# Nanobody mutations against UPF0102 protein MCA0184

The target is UPF0102 protein MCA0184 from Pseudomonadota.

Target sequence: MAVSGSHRPLTGPQAESWTAEYLTARGLRLIERNYRCRLGEIDLVMAEGATLVFVEVRYRSGKRYGGALASVDRHKCRRLLATAQHYMVEHRVTGAVRLDVVAVSPGAAGPQAEWIRNAIEAQ

Starting nanobody, numbered sequentially and not by an antibody scheme: QLQLVESGGGLVQAGGSLRLSCTASGSTERMGWFRQGPGKEREFVASIGWKDGSTYYVDSVKGRFTISRDNAKNTLYLQMNSLKSEDTAVYYCAADAVVEGNFEQHWGKGTRVTVSS

The two are predicted to dock like this:
Amino acid sequence: MAVSGSHRPLTGPQAESWTAEYLTARGLRLIERNYRCRLGEIDLVMAEGATLVFVEVRYRSGKRYGGALASVDRHKCRRLLATAQHYMVEHRVTGAVRLDVVAVSPGAAGPQAEWIRNAIEAQ
Amino acid sequence: QLQLVESGGGLVQAGGSLRLSCTASGSTERMGWFRQGPGKEREFVASIGWKDGSTYYVDSVKGRFTISRDNAKNTLYLQMNSLKSEDTAVYYCAADAVVEGNFEQHWGKGTRVTVSS
Repeated sequence: MAVSGSHRPLTGPQAESWTAEYLTARGLRLIERNYRCRLGEIDLVMAEGATLVFVEVRYRSGKRYGGALASVDRHKCRRLLATAQHYMVEHRVTGAVRLDVVAVSPGAAGPQAEWIRNAIEAQ
Repeated sequence: QLQLVESGGGLVQAGGSLRLSCTASGSTERMGWFRQGPGKEREFVASIGWKDGSTYYVDSVKGRFTISRDNAKNTLYLQMNSLKSEDTAVYYCAADAVVEGNFEQHWGKGTRVTVSS
């Protein structure tokens, strides 16, 4: 019945919204979107039980993810960690936190995700 | 202690409308509504961010329910239109808040909504 070119690229905000729904269906609660401070930006702030989960959303537009991911990730990881720390201070959070990455890509049945829990460690 | 007090539940005919309210006694990060129908698990309905006003709805209520807030009154609202019998439930106000450094979810006592055919 209507196979109608269902594969379409997502914009960054569309990928973020899709990711929020994807994670909500898997038990997380949305807290805040697009948290910004002078140190950087966090796409989604969510909660899993009492654990605060900072989420970086990455959209792959069909290009191969490879070695470039590792080098860019190091600097981005530092900015994400600094931004998450700023959130915790501003909101007076002292409990459990973690940083996850969700890589969103196009697929035959619509967007699909690779969810890497605790992808960025504060060591 | 954060307290959440709901009001506005009642009996209404299918196709009708009802507005729920919830007043919070303190600051929250996000507030929302959950519901529990007879013999069912509690399910998410809608939420709204305290600062950014961003909304999120479960699919079954999109286009029929509208969540909103009045920051000055520290009050959350749910406007429910085009009500169906499947909307019959106890509706709970919920809030996500940071209390003494800990991220916590807080609940009201609930307000009953009955949709008759």

All structures and outcomes here are computed predictions, with nothing measured in a lab.

## CDR1 and CDR3 against the target's R29 strand and V93 loop

The first design makes V98L in the binder's CDR3, where valine rests against target V93. Predicted binding is reduced, so the starting sequence remains the template, the best design so far and the base for the next mutation. The leucine variant cannot be placed reliably on the target. Its longer side chain may not fit the space that valine fills.

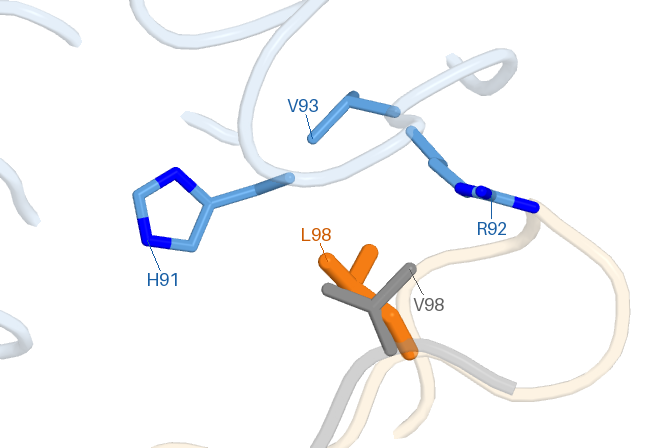
V98L beside target H91, R92 and V93, with the old side chain in gray, the new one in orange and target residues in blue. Dashes in these pictures mark polar contacts in a single prediction; the text counts only contacts that most of the models share.

R30Y changes a CDR1 arginine that lies against target L30 and I31 and hydrogen-bonds to the backbone of that leucine. Predicted binding is improved, and R30Y enters the template. Tyrosine gives up the hydrogen bond and sits against target R29 and I31. Elsewhere, binder F44 meets target T24, and binder K51 forms a salt bridge with target E32. A neutral ring probably suits this strand, covering its nonpolar atoms without bringing another positive charge near target R29.

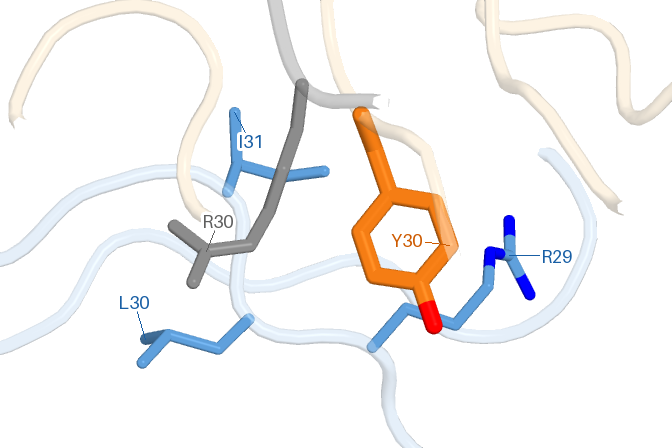
R30Y next to target R29, L30 and I31.

Y30M swaps that ring, which touches target R29 and I31, for a flexible methionine. This greatly reduces predicted binding, and no dependable arrangement of the complex emerges. Hydrophobicity alone seems insufficient here, and a flat, rigid surface may be what matters.

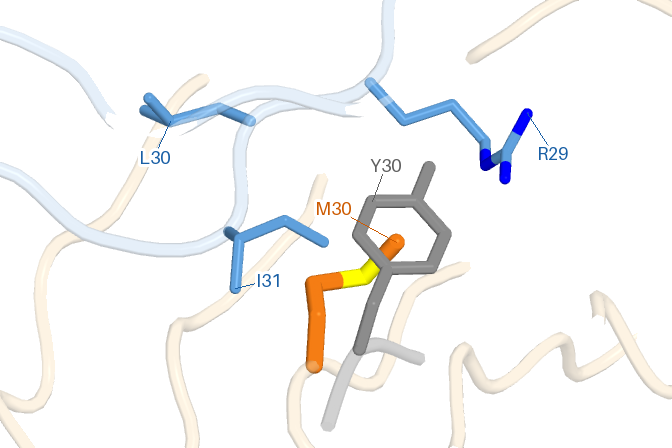
Y30M with target R29, L30 and I31.

Next door in CDR1, E29L replaces a glutamate that hydrogen-bonds to target H91. Predicted binding is greatly improved, and the template now carries E29L/R30Y. Leucine touches target H91 without the hydrogen bond, while binder Y30, F34 and V98 gain contacts with target L30, R29 and V93, respectively. In the starting design the glutamate sits close to target E32, so removing a poorly placed negative charge is a plausible reason for the gain.

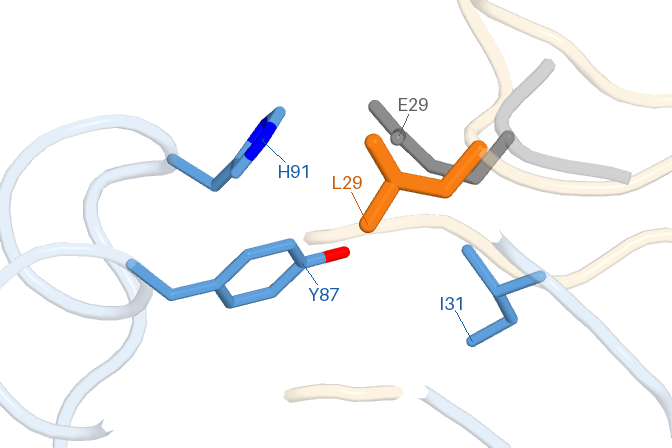
E29L among target I31, Y87 and H91.

Q105L alters a glutamine near the end of CDR3 that contacts target R29 and G49. The result is a large reduction in predicted binding. Leucine keeps target R29 but loses G49, and binder L29, Y30 and F34 each give up a contact. The edge of this target loop may suit a polar amide better than a branched hydrocarbon.

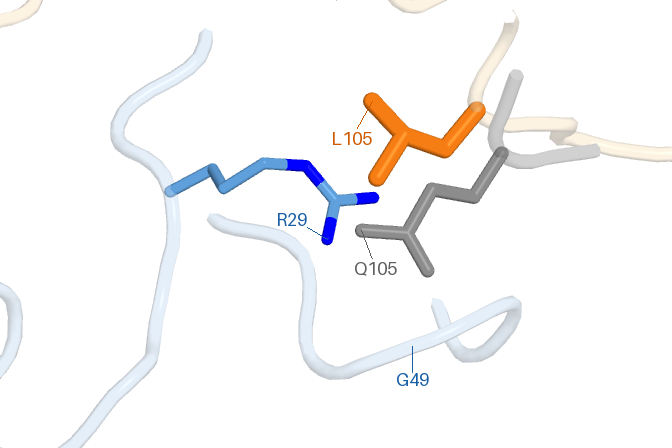
Q105L alongside target R29 and G49.

V98I adds a single carbon to the binder valine that meets target V93. Predicted binding is sharply reduced. Isoleucine still touches that residue, but binder L29, F34 and F103 lose their contacts with target H91, R29 and T51. The extra bulk may nudge the nanobody out of its seat, which would also fit the leucine result.

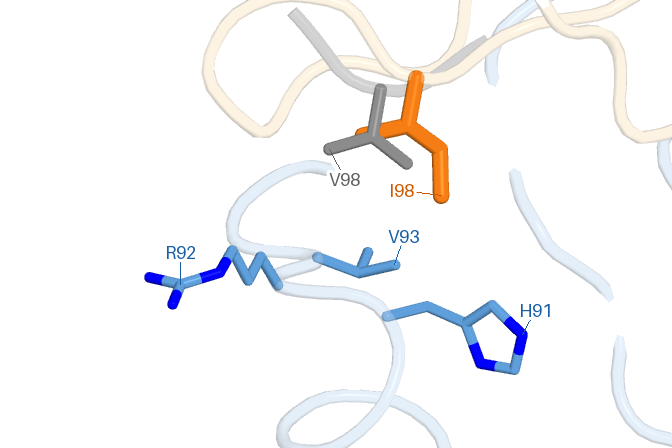
V98I near target H91, R92 and V93.

With V98P, the same valine facing target V93 becomes proline. Here too predicted binding is greatly reduced, and the binder's placement is uncertain. Proline is close to valine in size, so the likelier problem is that it restricts the CDR3 backbone and removes an amide hydrogen.

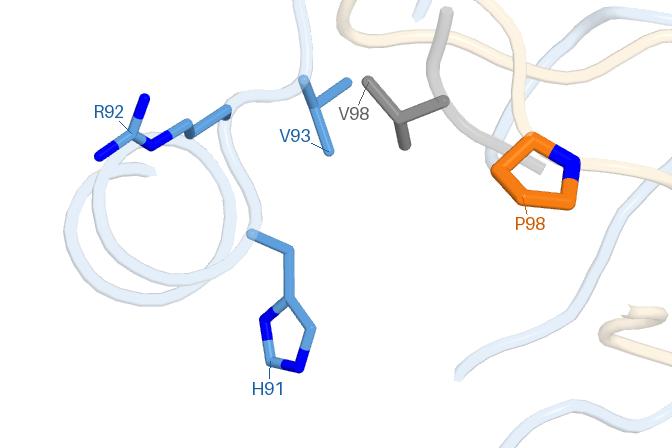
V98P and target residues H91, R92 and V93.

## CDR1 position 30 and the target's R29 to E32 stretch

In the E29L/R30Y template, binder Y30 lies against target R29 and L30, and Y30D puts a short acid in its place. Predicted binding is reduced by a wide margin, with no trustworthy complex to inspect. Although aspartate could in principle pair with target R29, it removes the ring's broad surface and may bring negative charge too near target E32.

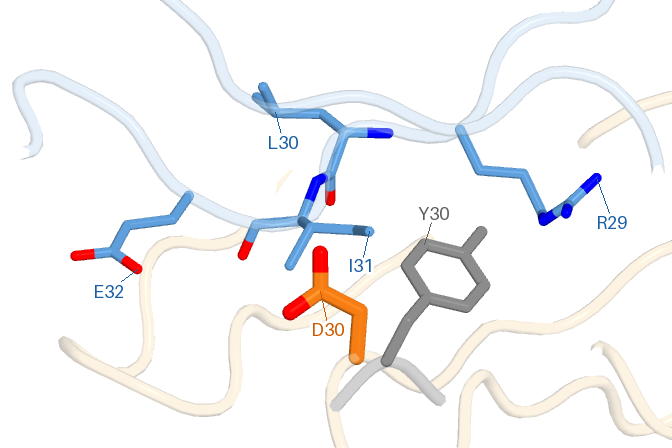
Y30D laid onto the template's pose, with target R29, L30, I31 and E32.

Y30F removes only the hydroxyl from the tyrosine touching target R29 and L30. This design has reduced predicted binding, though the loss is smaller than with aspartate. Phenylalanine retains only target R29, and binder L29 and Q105 lose target H91 and G49. The ring appears to do much of the work. The hydroxyl seems to help too, though no modelled hydrogen bond to the target explains why.

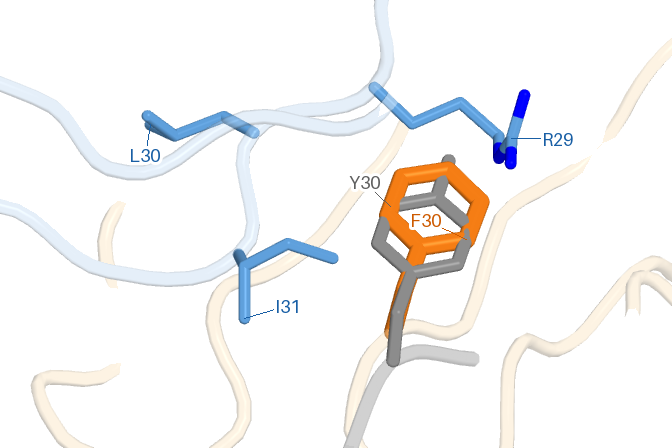
Y30F beside target R29, L30 and I31.

Y30I offers a branched aliphatic side chain where tyrosine meets target R29 and L30. Predicted binding is strongly reduced, and the nanobody has no well-defined position on the target. Together with methionine and phenylalanine, this suggests that aromatic shape counts for more here than nonpolar character.

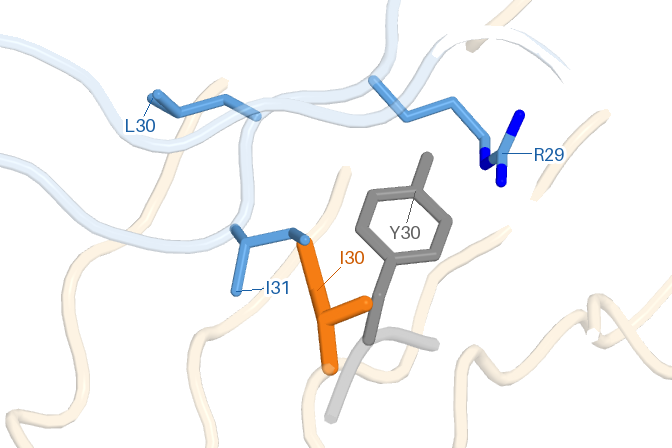
Y30I shown with target R29, L30 and I31.

## The CDR2 flank and the length of CDR3

Y56T shortens a tyrosine at the edge of the binder's CDR2 that contacts target L30. Predicted binding is essentially unchanged, so the template keeps tyrosine. Threonine touches T24 on a target helix, and binder D52 and S54 reach target R33. Against that, binder D59 approaches the like-charged target E21, and binder F34, F103 and Q105 each shed a contact. The gains and losses may simply cancel.

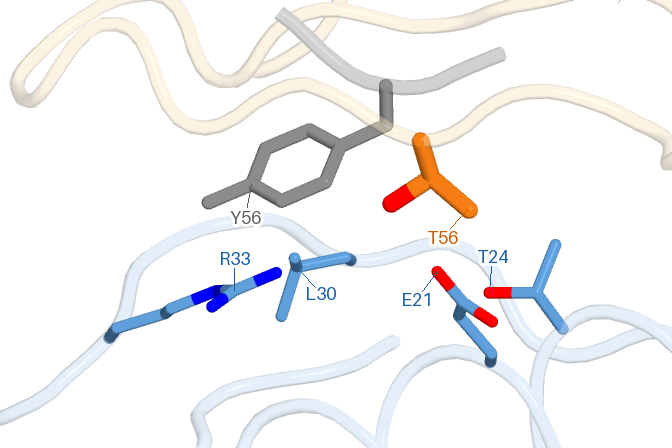
Y56T among target E21, T24, L30 and R33.

G101W adds a large side chain to a CDR3 glycine whose backbone hydrogen-bonds with target T94. A large reduction in predicted binding follows. The hydrogen bonds survive and tryptophan adds contacts with target R92, V93 and T94, so the contacts do not explain the loss. One possibility is that the loop needs a backbone shape that glycine adopts most easily.

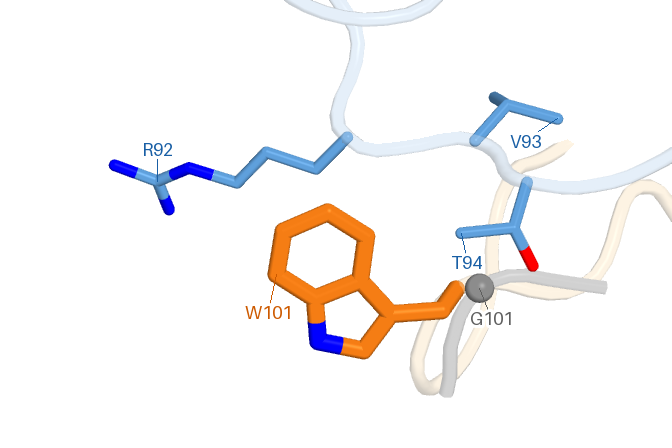
G101W along target R92, V93 and T94.

At the start of CDR3, D96S replaces the aspartate that forms a salt bridge with target R29. Predicted binding is much reduced, and the complex is too uncertain to read contacts from. Serine can hydrogen-bond but cannot balance arginine's charge, which suggests that the ion pair helps anchor the loop.

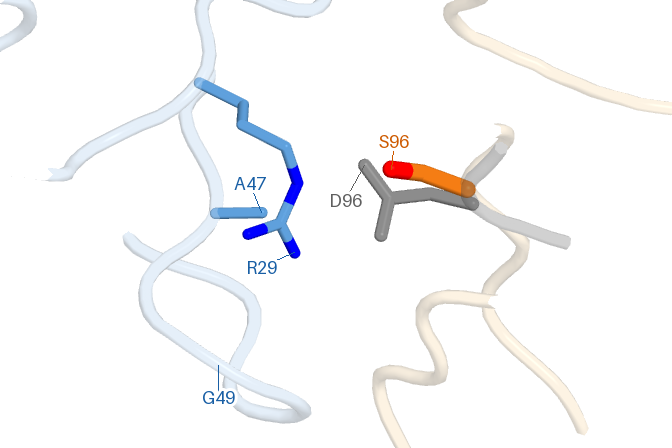
D96S laid onto the template's pose, with target R29, A47 and G49.

F103I changes the CDR3 phenylalanine that nestles among target I31, A47, A50, T51 and L52. This leaves predicted binding about the same, and the mutation is not carried forward. Isoleucine keeps only target A50 and L52, but binder L29 picks up target I31, and binder G101 trades a hydrogen bond to target T94 for one to G95. The patch seems to accept a smaller hydrophobe, perhaps because other residues compensate.

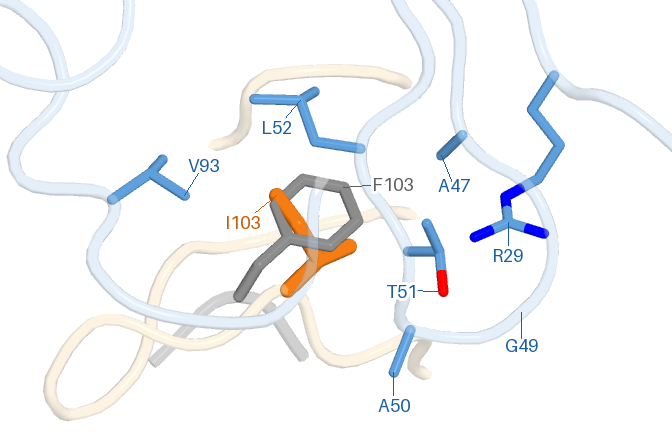
F103I with nearby target residues, including A47, A50, T51 and L52.

In CDR2, K51F replaces a lysine that lies against target E32 and forms a salt bridge with it. Predicted binding is greatly reduced. Phenylalanine touches target E32 and H91, and binder D52 and S54 reach target R33, but the salt bridge is gone. Setting a nonpolar ring against a carboxylate that has lost its partner probably costs more than the new contacts return.

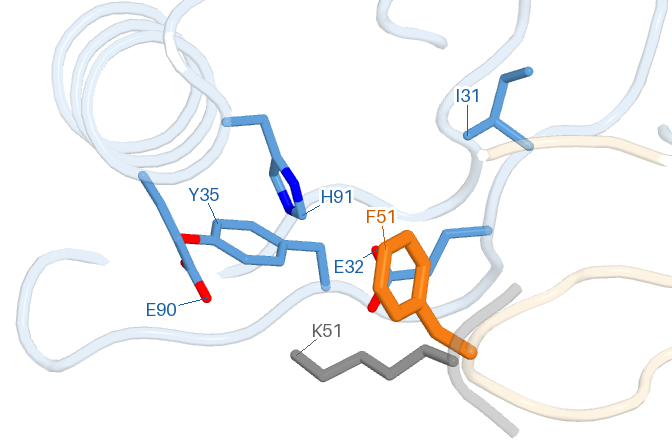
K51F near target I31, E32, Y35, E90 and H91.

Q105I returns to the CDR3 glutamine that spans target R29 and G49. The mutation sharply reduces predicted binding. Like leucine, isoleucine holds only target R29, while binder L29 and Y30 lose target H91 and L30. The repeated pattern supports the idea that this position needs glutamine's reach, its polarity or both.

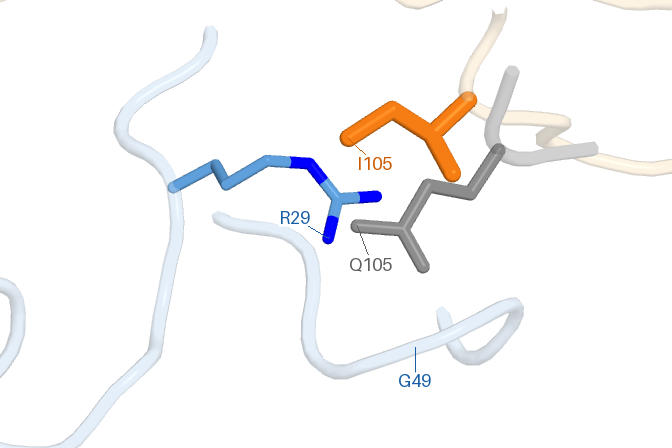
Q105I next to target R29 and G49.

## The target's helices and the strand between them

Y56V places valine at the CDR2 edge, where the template's tyrosine touches target L30. Predicted binding is improved, making E29L/R30Y/Y56V the template. Valine contacts target E21, T24 and L30. Binder D52 meets target E32 and hydrogen-bonds to the backbone of target R33, which binder S54 also touches, while binder L29, F34 and F103 each lose a contact.

A smaller residue probably lets CDR2 settle closer. Threonine brings the same contacts with target R33 without a net gain, so valine's advantage may be its fully nonpolar fit between the helix and target L30.

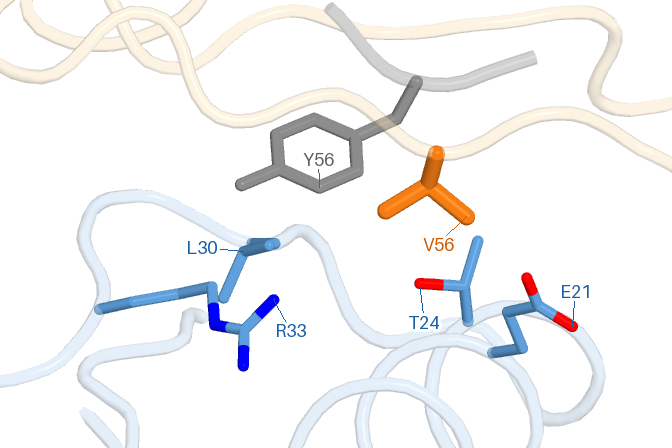
Y56V beside target E21, T24, L30 and R33.

D96E lengthens the CDR3 aspartate that rests against target R29 and pairs with its charge. Predicted binding is heavily reduced. Glutamate keeps the salt bridge and adds target I31, while binder Q105 loses its contact with target R29. Those changes only partly account for so large a drop. The longer acid may hold the arginine in a position that suits its other partners less well.

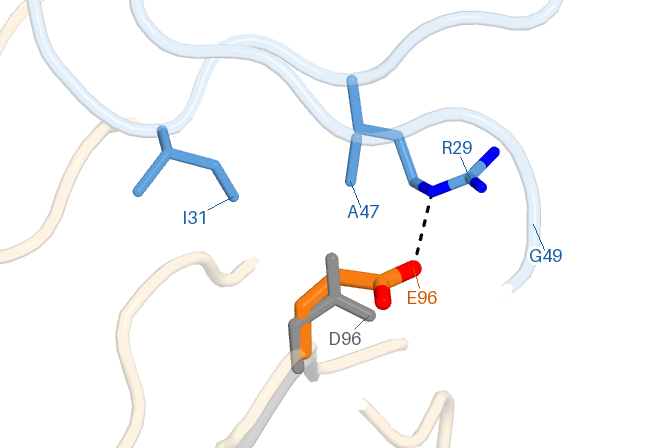
D96E with target R29, I31, A47 and G49.

L29W enlarges the CDR1 leucine, which in this template only grazes target I31, Y87 and H91. Predicted binding is reduced, and leucine stays. Tryptophan makes fuller contact with target Y87 and H91, and binder W50 also reaches that histidine. However, binder Y30 loses target I31, binder V98 loses target V93, and binder K51 loses a salt bridge with target E90. The big ring seems to gain its own contacts by displacing more useful ones.

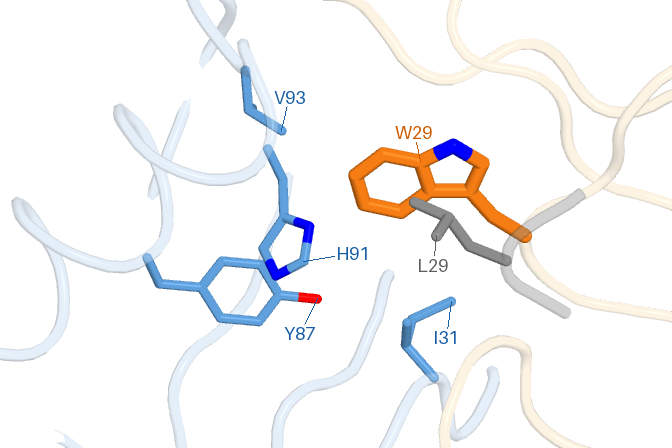
L29W among target I31, Y87, H91 and V93.

## The interface as a whole

The best design is E29L/R30Y/Y56V, with predicted binding greatly improved over the start.

Its sequence: QLQLVESGGGLVQAGGSLRLSCTASGSTLYMGWFRQGPGKEREFVASIGWKDGSTVYVDSVKGRFTISRDNAKNTLYLQMNSLKSEDTAVYYCAADAVVEGNFEQHWGKGTRVTVSS

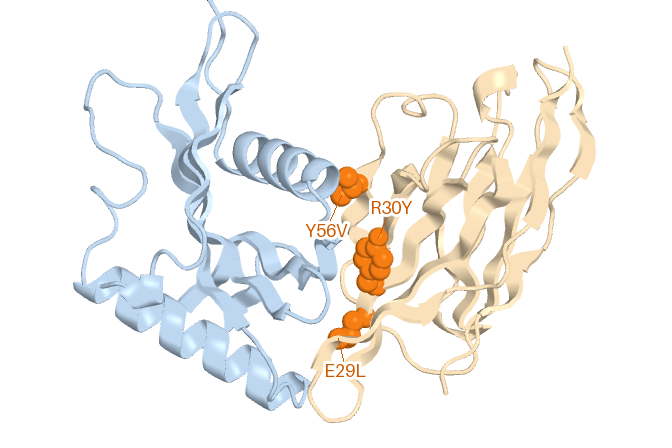
The whole final complex, with the target in pale blue, the binder in pale orange and the E29L/R30Y/Y56V side chains as orange spheres.

The predictions favor a binder built around the target strand from R29 to R33. Binder position 30 wants an aromatic ring over that strand, preferably tyrosine. The strand's charges want matching partners, with binder D96 on target R29, binder Q105 alongside it, and binder K51 between target E32 and E90. Length appears to matter as well as charge, since glutamate cannot stand in at position 96.

Around that center, the predictions favor nonpolar side chains of the right size. That means valine at binder position 56 against target T24 and L30, valine at 98 against target V93, and phenylalanine or isoleucine at 103 near target L52. Leucine is preferred at binder position 29, even though it makes little contact, and glycine suits 101, where the backbone pairs with target T94 and G95.

The binder changes to avoid are an acid or a very large ring at 29, a nonaromatic residue at 30, extra bulk or proline at 98, tryptophan at 101, branched hydrophobes at 105, and loss of the charge at 51 or 96. On this target, the predictions favor side chains that fit without disturbing their neighbors over those that simply touch more residues.